User: The target is a DUF2283 domain-containing protein.

Target sequence: MATTKIENTLKEVYGLVSHFIKMPETKMWVDYDKEADVLYINFKRPQKATDSEMLENGVLLRYKETELVGITVLEASRGKRKENTCGKGIC

Starting nanobody: QLQLVESGGGLVQAGGSMRLSCAASRNTDDYFVGWHRQAPGKQRELVAHILDTFSSYADSVKGRFTISRDNTKNTVYLQMNSLKVEDTAVYYCAAHDWSLLESYWGQGTQVTVSS

Predicted starting complex, target first:
């Protein structure tokens, strides 16, 4: 039982590695608020965002001036997300 | 340390309306603020939340509940209309500090909807 839980966790980590090493940032702070179903990914700590932009697919971009400092994913447990449309500051 | 105090709960008949208030000890502009509820014997669940100008709702309350914020009073509101017996719960205000990823909770307020 406990070993199976660890094995499942390792499988998830193995699936994440290739994505993490492709990120432009080497430090990330991740918080999943399970009750609210919101995933926070901060590229700065403290984040100090001054502006936000909501994409149509429920992804919130967080900026300090023009620098992307975090991404917040609403309804994070929803299945596959549609590819986002270009938002201000992404394209 | 952010302090949150809920008020406005009580007894209401089905089909009625009620407004909950969450008074914060300081400005909440830097927080993701939400209302959660826990019915007897159930897990606590998100009802609505607001960040900046963006708001979202649980499917079970869409079209009936409205979350809003008054920054001049450091207060977040939950307007509940067309109440149903299944809305009976303790309602909690919660704030998530988006900068430091810290969470703060109020003590809760009881809402009871009678048929």
């Amino acid at each position: 039982m406990a070993t199976t839980k660890i094995e499942n966790t390792l499988k998830e980590v193995y699936g994440l590695v290739s994505h993490f090493i492709k990120m432009p940032e080497t430090k990330m702070w991740v918080d999943y608020d399970k009750e609210a179903d919101v995933l926070y990914i901060n590229f700065k700590r403290p984040q100090k965002a001054t502006d936000s932009e909501m994409l149509e697919n429920g992804v919130l971009l967080r900026y300090k001036e023009t620098e992307l400092v975090g991404i917040t994913v609403l309804e994070a447990s929803r299945g596959k997300r549609k590819e986002n449309t270009c938002g201000k500051g992404i394209c | 340390q952010l302090q949150l105090v809920e008020s406005g709960g009580g007894l209401v008949q089905a089909g009625g309306s009620m407004r909950l208030s969450c008074a914060a000890s300081r400005n909440t502009d830097d927080y993701f603020v939400g209302w959660h509820r826990q019915a007897p014997g159930k897990q606590r669940e998100l009802v609505a939340h607001i960040l900046d100008t963006f708001s979202s709702y649980a499917d079970s309350v869409k079209g009936r509940f409205t979350i809003s914020r008054d920054n001049t009073k450091n207060t977040v509101y939950l307007q509940m209309n067309s109440l149903k017996v299944e809305d009976t719960a303790v309602y909690y205000c919660a704030a998530h500090d988006w900068s430091l990823l810290e969470s703060y909770w109020g003590q809760g307020t009881q809402v009871t909807v009678s048929s």

Model: All structures and effects on binding here are computed predictions, presumably reasonable guesses but not measurements.

User: With each chain numbered sequentially, the first candidate is L101->W in the binder's CDR3. The start has no reliable pose, so L101's contacts are unknown. Does this make a weaker binder?

Model: Yes, it is predicted to be weaker. This candidate cannot be placed reliably either, so no contacts explain the result. The start remains the best design so far.

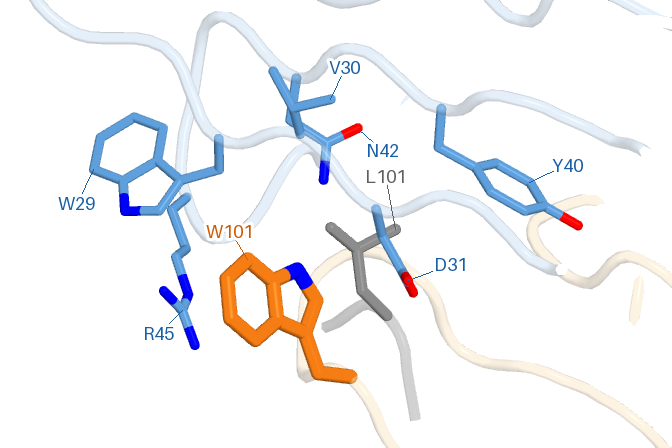
L101->W, with the old side chain gray, the new one orange and target residues, including W29, D31 and Y40, blue. Throughout, dashed lines are the polar contacts of just the one model drawn; only those that persist from model to model count as bonds in the text.

User: What happens if we go with F32->L/S99->D, in CDR1 and CDR3, where the old contacts are also unknown?

Model: Predicted binding improves, and both changes are kept. There is now a well-defined pose: L32 rests against target V38, Y40 and L74, while D99 lies against target P46 and K48 and hydrogen-bonds to the backbone of Q47 and K48. A hydrophobic fit on the strands and a polar grip on the loop may both help, but their shares cannot be separated.

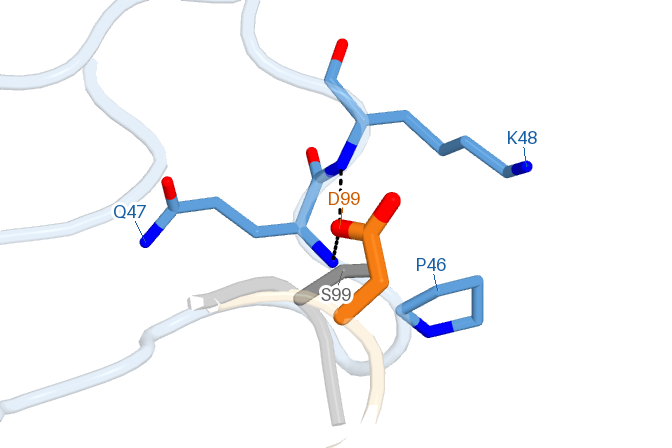
S99->D with target P46, Q47 and K48.

User: F54 in CDR2 touches target M54 and L74. W98 in CDR3 touches target Y40, Q47, L60 and R62, and hydrogen-bonds to T72 and, through its backbone, N42. What is the expected effect of F54->Y/W98->Y?

Model: Little effect is expected, and the pair is not kept. Y54 lies along target S52, E53 and M54 and bonds to the S52 backbone, while Y98 loses target L60 and N42. Gains and losses may cancel.

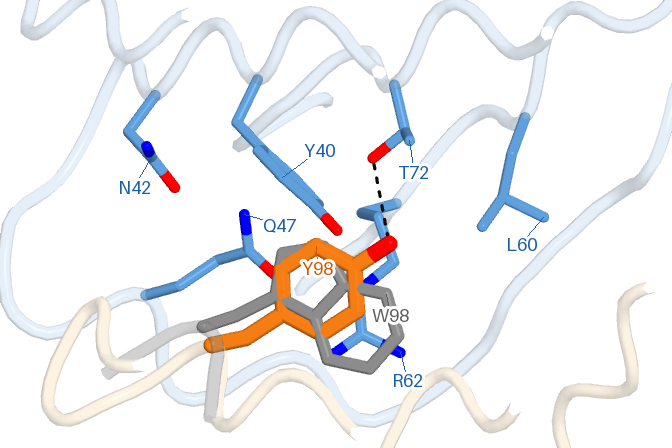
W98->Y with target Y40, N42, Q47, L60, R62 and T72.

User: Binder D99 holds the target loop from P46 to K48. Say what D99->P does to the interaction.

Model: It loosens the modelled interaction greatly, so D99 stays. The candidate has no dependable pose. Proline has neither a hydrogen-bonding side chain nor a backbone NH, and it may also bend CDR3 away from that loop.

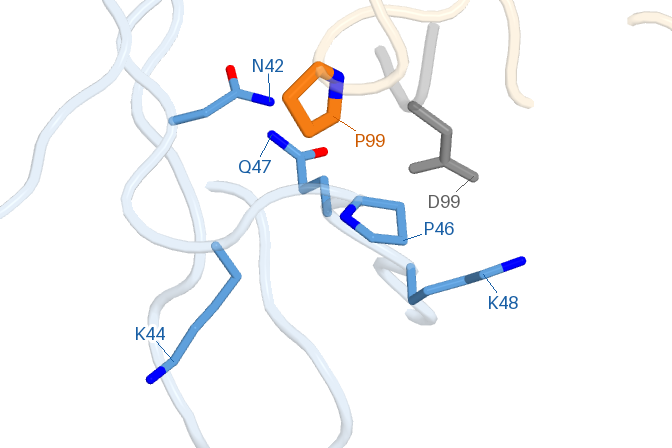
D99->P laid onto the earlier design's pose, with target N42, P46, Q47 and K48.

User: S56 and Y57 in CDR2 only graze target E75. Does S56->N/Y57->N confer improved recognition?

Model: No, predicted recognition is about the same, and the best design so far stays. N56 hydrogen-bonds to target E75, while N57 has no lasting contact. A bond at this edge may gain little over one to water.

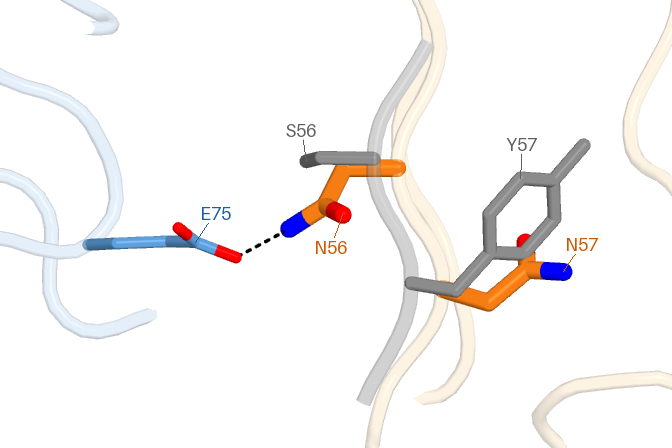
S56->N/Y57->N with target E75.

User: Does S56->G alone, at that same light contact with target E75, make the binder weaker?

Model: Yes, it is computed to be weaker, and S56 stays. The pose becomes uncertain. So slight a contact hardly explains this, but since asparagine is tolerated in the previous pair, glycine may simply make CDR2 too flexible.

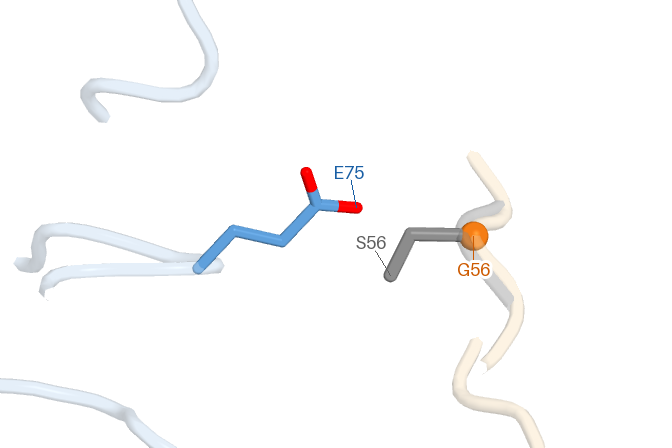
S56->G laid onto the earlier design's pose, with target E75.

User: Back to binder D99, which bonds to the backbone of target Q47 and K48. What happens with D99->W?

Model: Predicted binding gets much weaker, and the change is dropped. No clear pose emerges. The bulky indole probably fits poorly against the loop, and it cannot accept hydrogen bonds as aspartate does.

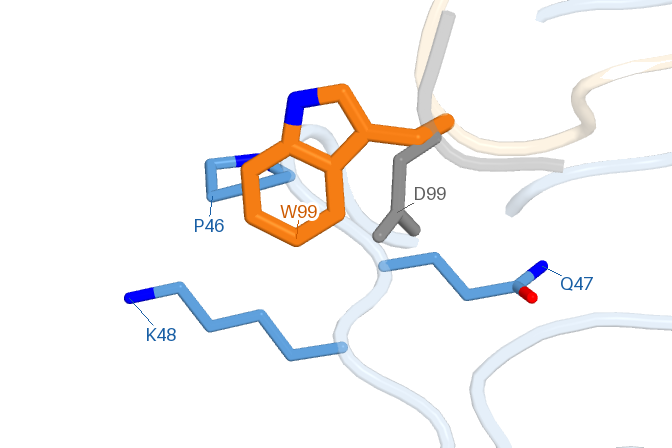
D99->W with target P46, Q47 and K48.

User: Binder S56 brushes target E75, and binder W98 spans target Y40, Q47, L60 and R62. In short, what should I expect from S56->G/W98->S?

Model: It is expected to diminish binding greatly, and neither change is kept. Again the binder cannot be placed with confidence. S56->G is already unfavorable alone, and the larger drop suggests that serine at 98 adds harm, perhaps by offering too little surface to target Y40 and its neighbors.

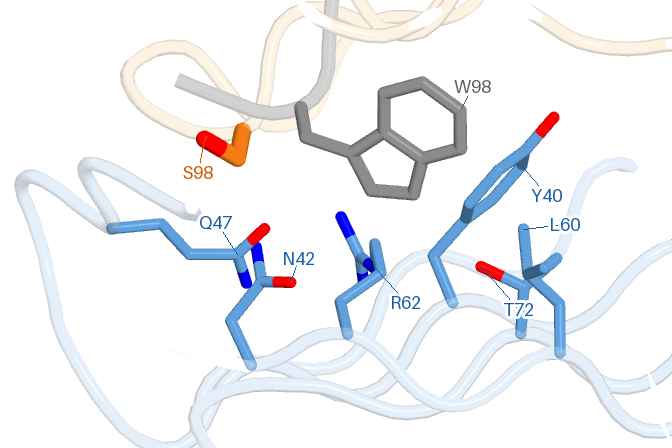
W98->S with target Y40, N42, Q47, L60, R62 and T72.

User: L100 in CDR3 has no consistent contact with the target. Say what L100->Y does.

Model: It tightens the predicted interaction, giving a new best design so far. Y100 lies against target R45 and P46, and its backbone hydrogen-bonds to R45. Nearby, binder H96 gains a bond to target D31, binder D99 pairs backbone to backbone with target Q47, and binder L101 trades target R45 for W29. The ring probably helps seat CDR3 against the target loop.

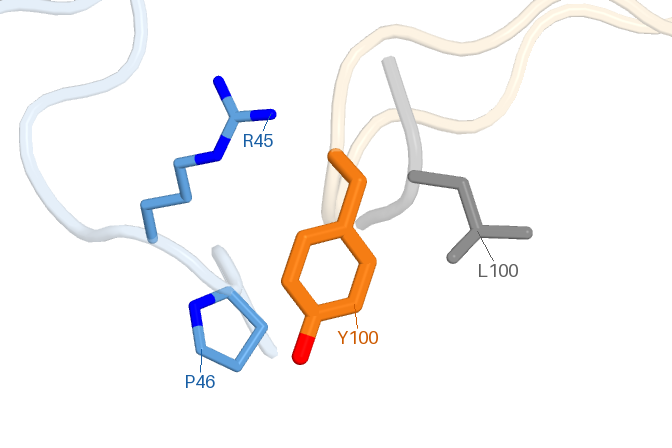
L100->Y with target R45 and P46.

User: Binder L101 now sits among target W29, D31, Y40 and N42. Does L101->Q improve recognition?

Model: No, predicted recognition worsens, so L101 stays. Q101 leaves that strand surface to touch and hydrogen-bond to target R45. Contacts shift elsewhere too, with binder H36 losing target E35 and binder L32 losing target V38. A patch flanked by aromatic rings probably suits leucine better than a polar amide, although the earlier tryptophan result suggests that hydrophobicity alone is not enough.

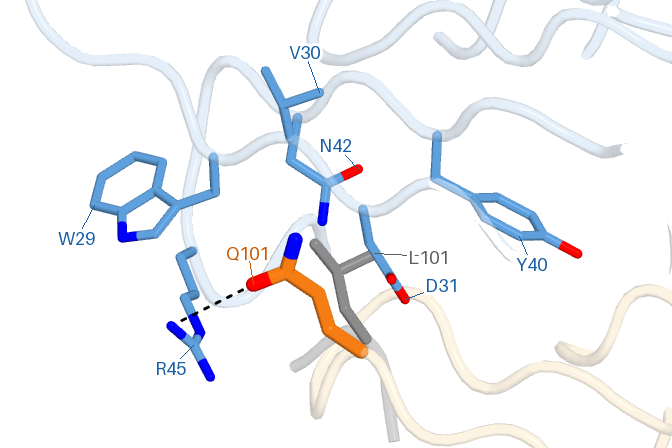
L101->Q with target W29, D31, Y40, N42 and R45.

User: Binder W98 still covers target Y40, Q47, L60 and R62, and binder D99 grips the target loop from P46 to K48. Is W98->Q/D99->Q a weaker binder?

Model: Not weaker, just about equivalent in the predictions, and it is not adopted. Q98 keeps contact with target Y40 and R62 and the bonds to N42 and T72. Q99 keeps the bonds to the target loop's backbone and adds one from its own backbone to target N42. Binder D30 also gains a salt bridge with target R62, while binder K62 comes near the like-charged target R78. This suggests that position 98 need not be aromatic, and that hydrogen bonding matters more than charge at 99.

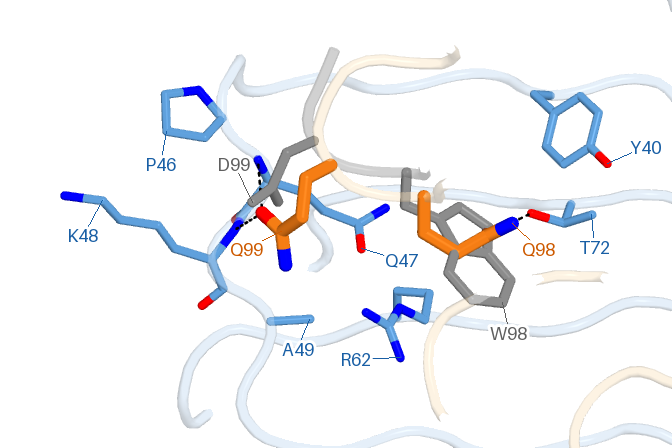
W98->Q/D99->Q with target Y40, P46, Q47, K48, R62 and T72.

User: H96 in CDR3 hydrogen-bonds to target D31 and touches target Y40, which is also part of binder W98's broad footprint. What happens if we go with H96->K/W98->V?

Model: Predicted binding improves greatly, and both changes are carried forward. K96 forms a salt bridge with target D31 and still leans on Y40. V98 retains only target Y40 and the backbone bond to N42, while binder L51 now reaches target R62 and binder F54 reaches target L60. The charge pair may be stronger than the old hydrogen bond, and the smaller valine may let CDR2 settle closer, but neither change is tested alone.

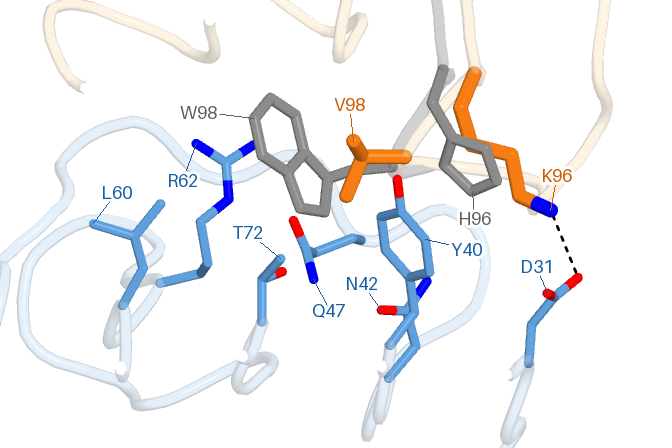
H96->K/W98->V with target D31, Y40, N42, L60 and R62.

User: In CDR2, H49 touches target A36, and L51 rests on target L60 and R62. What is the expected effect of H49->V/L51->N?

Model: Binding is expected to fall sharply, so the pair is discarded. Neither new residue keeps a stable contact, and binder L32 loses target V38. Valine may be too short to reach the target and asparagine too polar for the surface around target L60, though either could account for most of the loss.

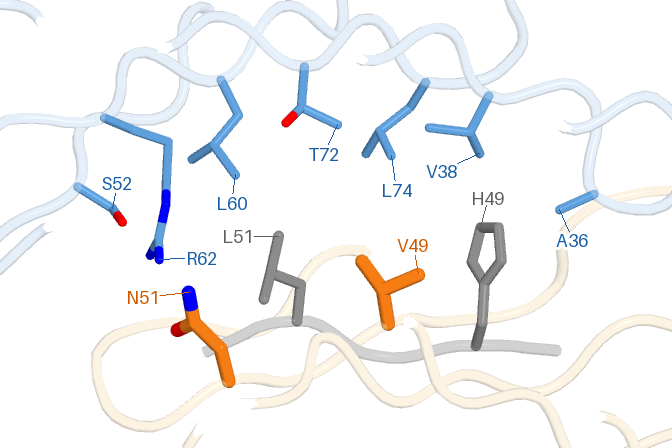
H49->V/L51->N with target A36, V38, L60, R62 and L74.

User: D30 in CDR1 only skims target A49 and R62, while binder F54 lies on target M54 and L60. Say what D30->Y/F54->L does to the interaction.

Model: It loosens the modelled interaction a great deal and is not kept. Y30 meets target S52 and R62, but L54 keeps only target M54. Binder L51 shifts from target R62 to M54, and binder D99 trades target P46 and K48 for new contacts with N42 and Q47. Tyrosine may crowd L51 aside, or leucine may cover the hydrophobic patch less well than a ring.

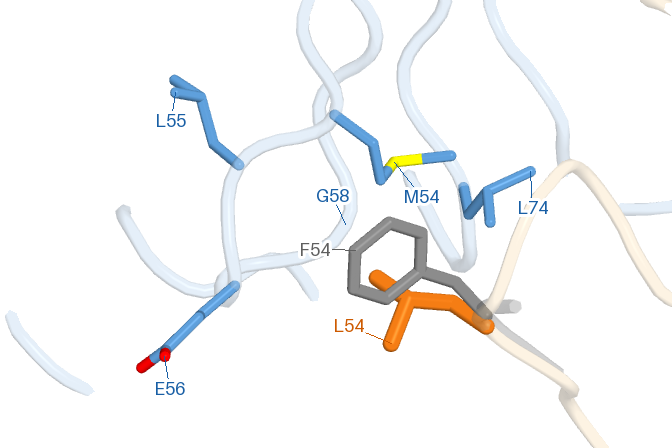
F54->L, with the old binder laid onto the new pose, beside target M54, L55, E56, G58 and L74.

User: Binder V98 touches target Y40 and bonds through its backbone to N42, and binder Y100 lies on target R45 and P46. Does V98->L/Y100->L confer improved recognition?

Model: No, computed recognition is essentially unaffected, so V98 and Y100 stay. L98 adds contact with target R62 and a backbone bond to Q47. L100 keeps target P46 and the backbone bond to R45, but no longer rests against that arginine. Since tyrosine outranks leucine at 100 as a single change, a gain at 98 may be offsetting a loss there.

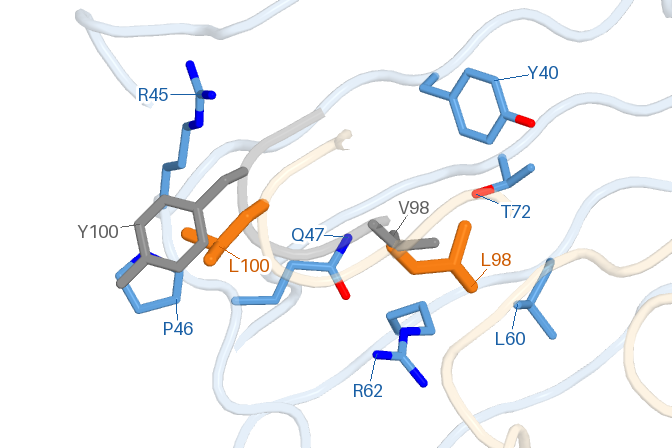
V98->L/Y100->L with target Y40, R45, P46, Q47 and R62.

User: With binder H49 on target A36 and binder F54 on target M54 and L60, does H49->I/F54->L make a weaker binder?

Model: Yes, the prediction is a weaker binder, and the best design so far stands. I49 touches target L74 instead of A36, while L54 keeps both of phenylalanine's partners. In the binder framework, H36 loses its hydrogen bond to target E35 and R44 stops resting against it, although W105 gains contact there. A disturbed hold on E35 may be the cost. Both candidates with F54->L fare worse, but that change is never isolated.

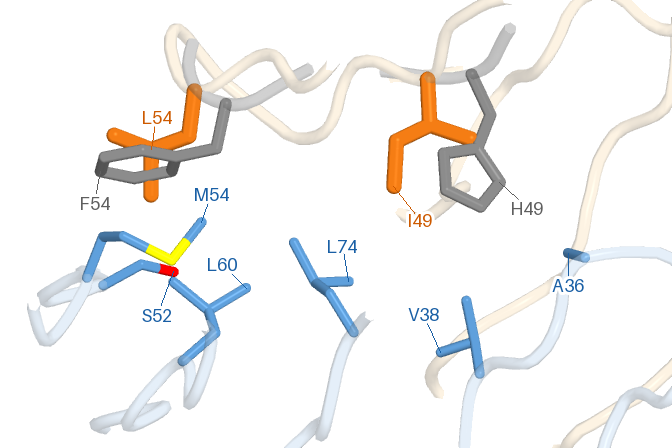
H49->I/F54->L with target A36, V38, M54, L60 and L74.

User: Binder V98 still sits against target Y40, with its backbone bonded to target N42. What happens with V98->T?

Model: Predicted binding improves, and the change is kept. T98 gives up the contact with target Y40, retains the backbone bond to N42 and gains a hydrogen bond to R62. Threonine has valine's branched shape with a hydroxyl in place of one methyl, so it probably adds the bond without adding bulk. Serine also has a hydroxyl but fares badly alongside S56->G in an earlier design, so the branching may matter too.

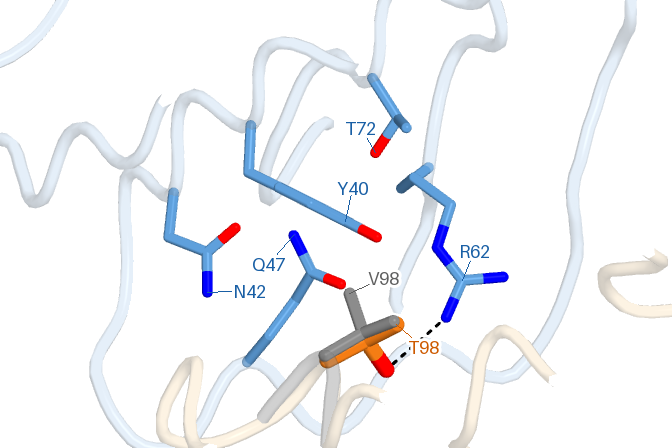
V98->T with target Y40, N42, Q47, R62 and T72.

User: Which design is best overall, and what does this target want from a binder?

Model: The V98->T candidate is best, and it is predicted to bind far better than the start. Relative to the start, it carries F32->L/H96->K/W98->T/S99->D/L100->Y.

Final nanobody: QLQLVESGGGLVQAGGSMRLSCAASRNTDDYLVGWHRQAPGKQRELVAHILDTFSSYADSVKGRFTISRDNTKNTVYLQMNSLKVEDTAVYYCAAKDTDYLESYWGQGTQVTVSS

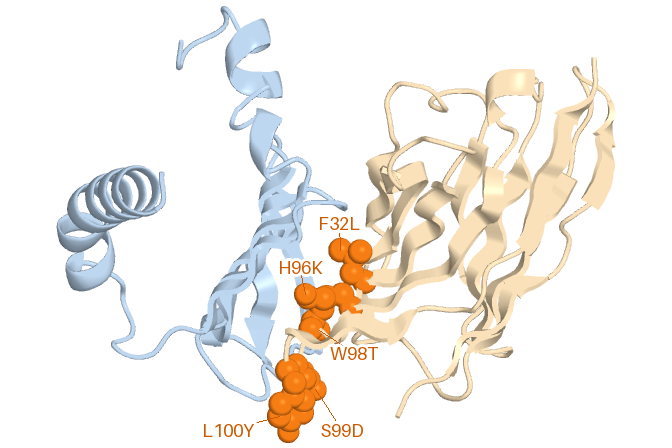
The whole final complex, with the target pale blue, the binder pale orange and the side chains that differ from the start as orange spheres.

The predictions favor a CDR3 that holds both the target's strands and the loop beside them. On the strands, that means a positive side chain at 96 facing target D31, a compact, branched hydrogen-bonding residue at 98 near target R62, and leucine at 101 against target W29 and Y40. Along the loop, it means a polar residue such as aspartate at 99 for the backbone of target Q47 and K48, and tyrosine at 100 against target R45 and P46.

They also favor hydrophobic residues in the other CDRs, with L32 on target V38, L51 on target L60 and R62, and F54 on target S52, M54 and L60. The binder framework contributes as well: H36 and R44 hold target E35, L46 touches target A36, and D59 pairs with target R78, although no candidate varies these positions.

The predictions disfavor proline or tryptophan at binder position 99, glutamine or tryptophan at 101, and glycine at 56. With less certainty, because the evidence comes from paired changes, they also argue against serine at 98, tyrosine at 30, valine or isoleucine at 49, asparagine at 51 and leucine at 54.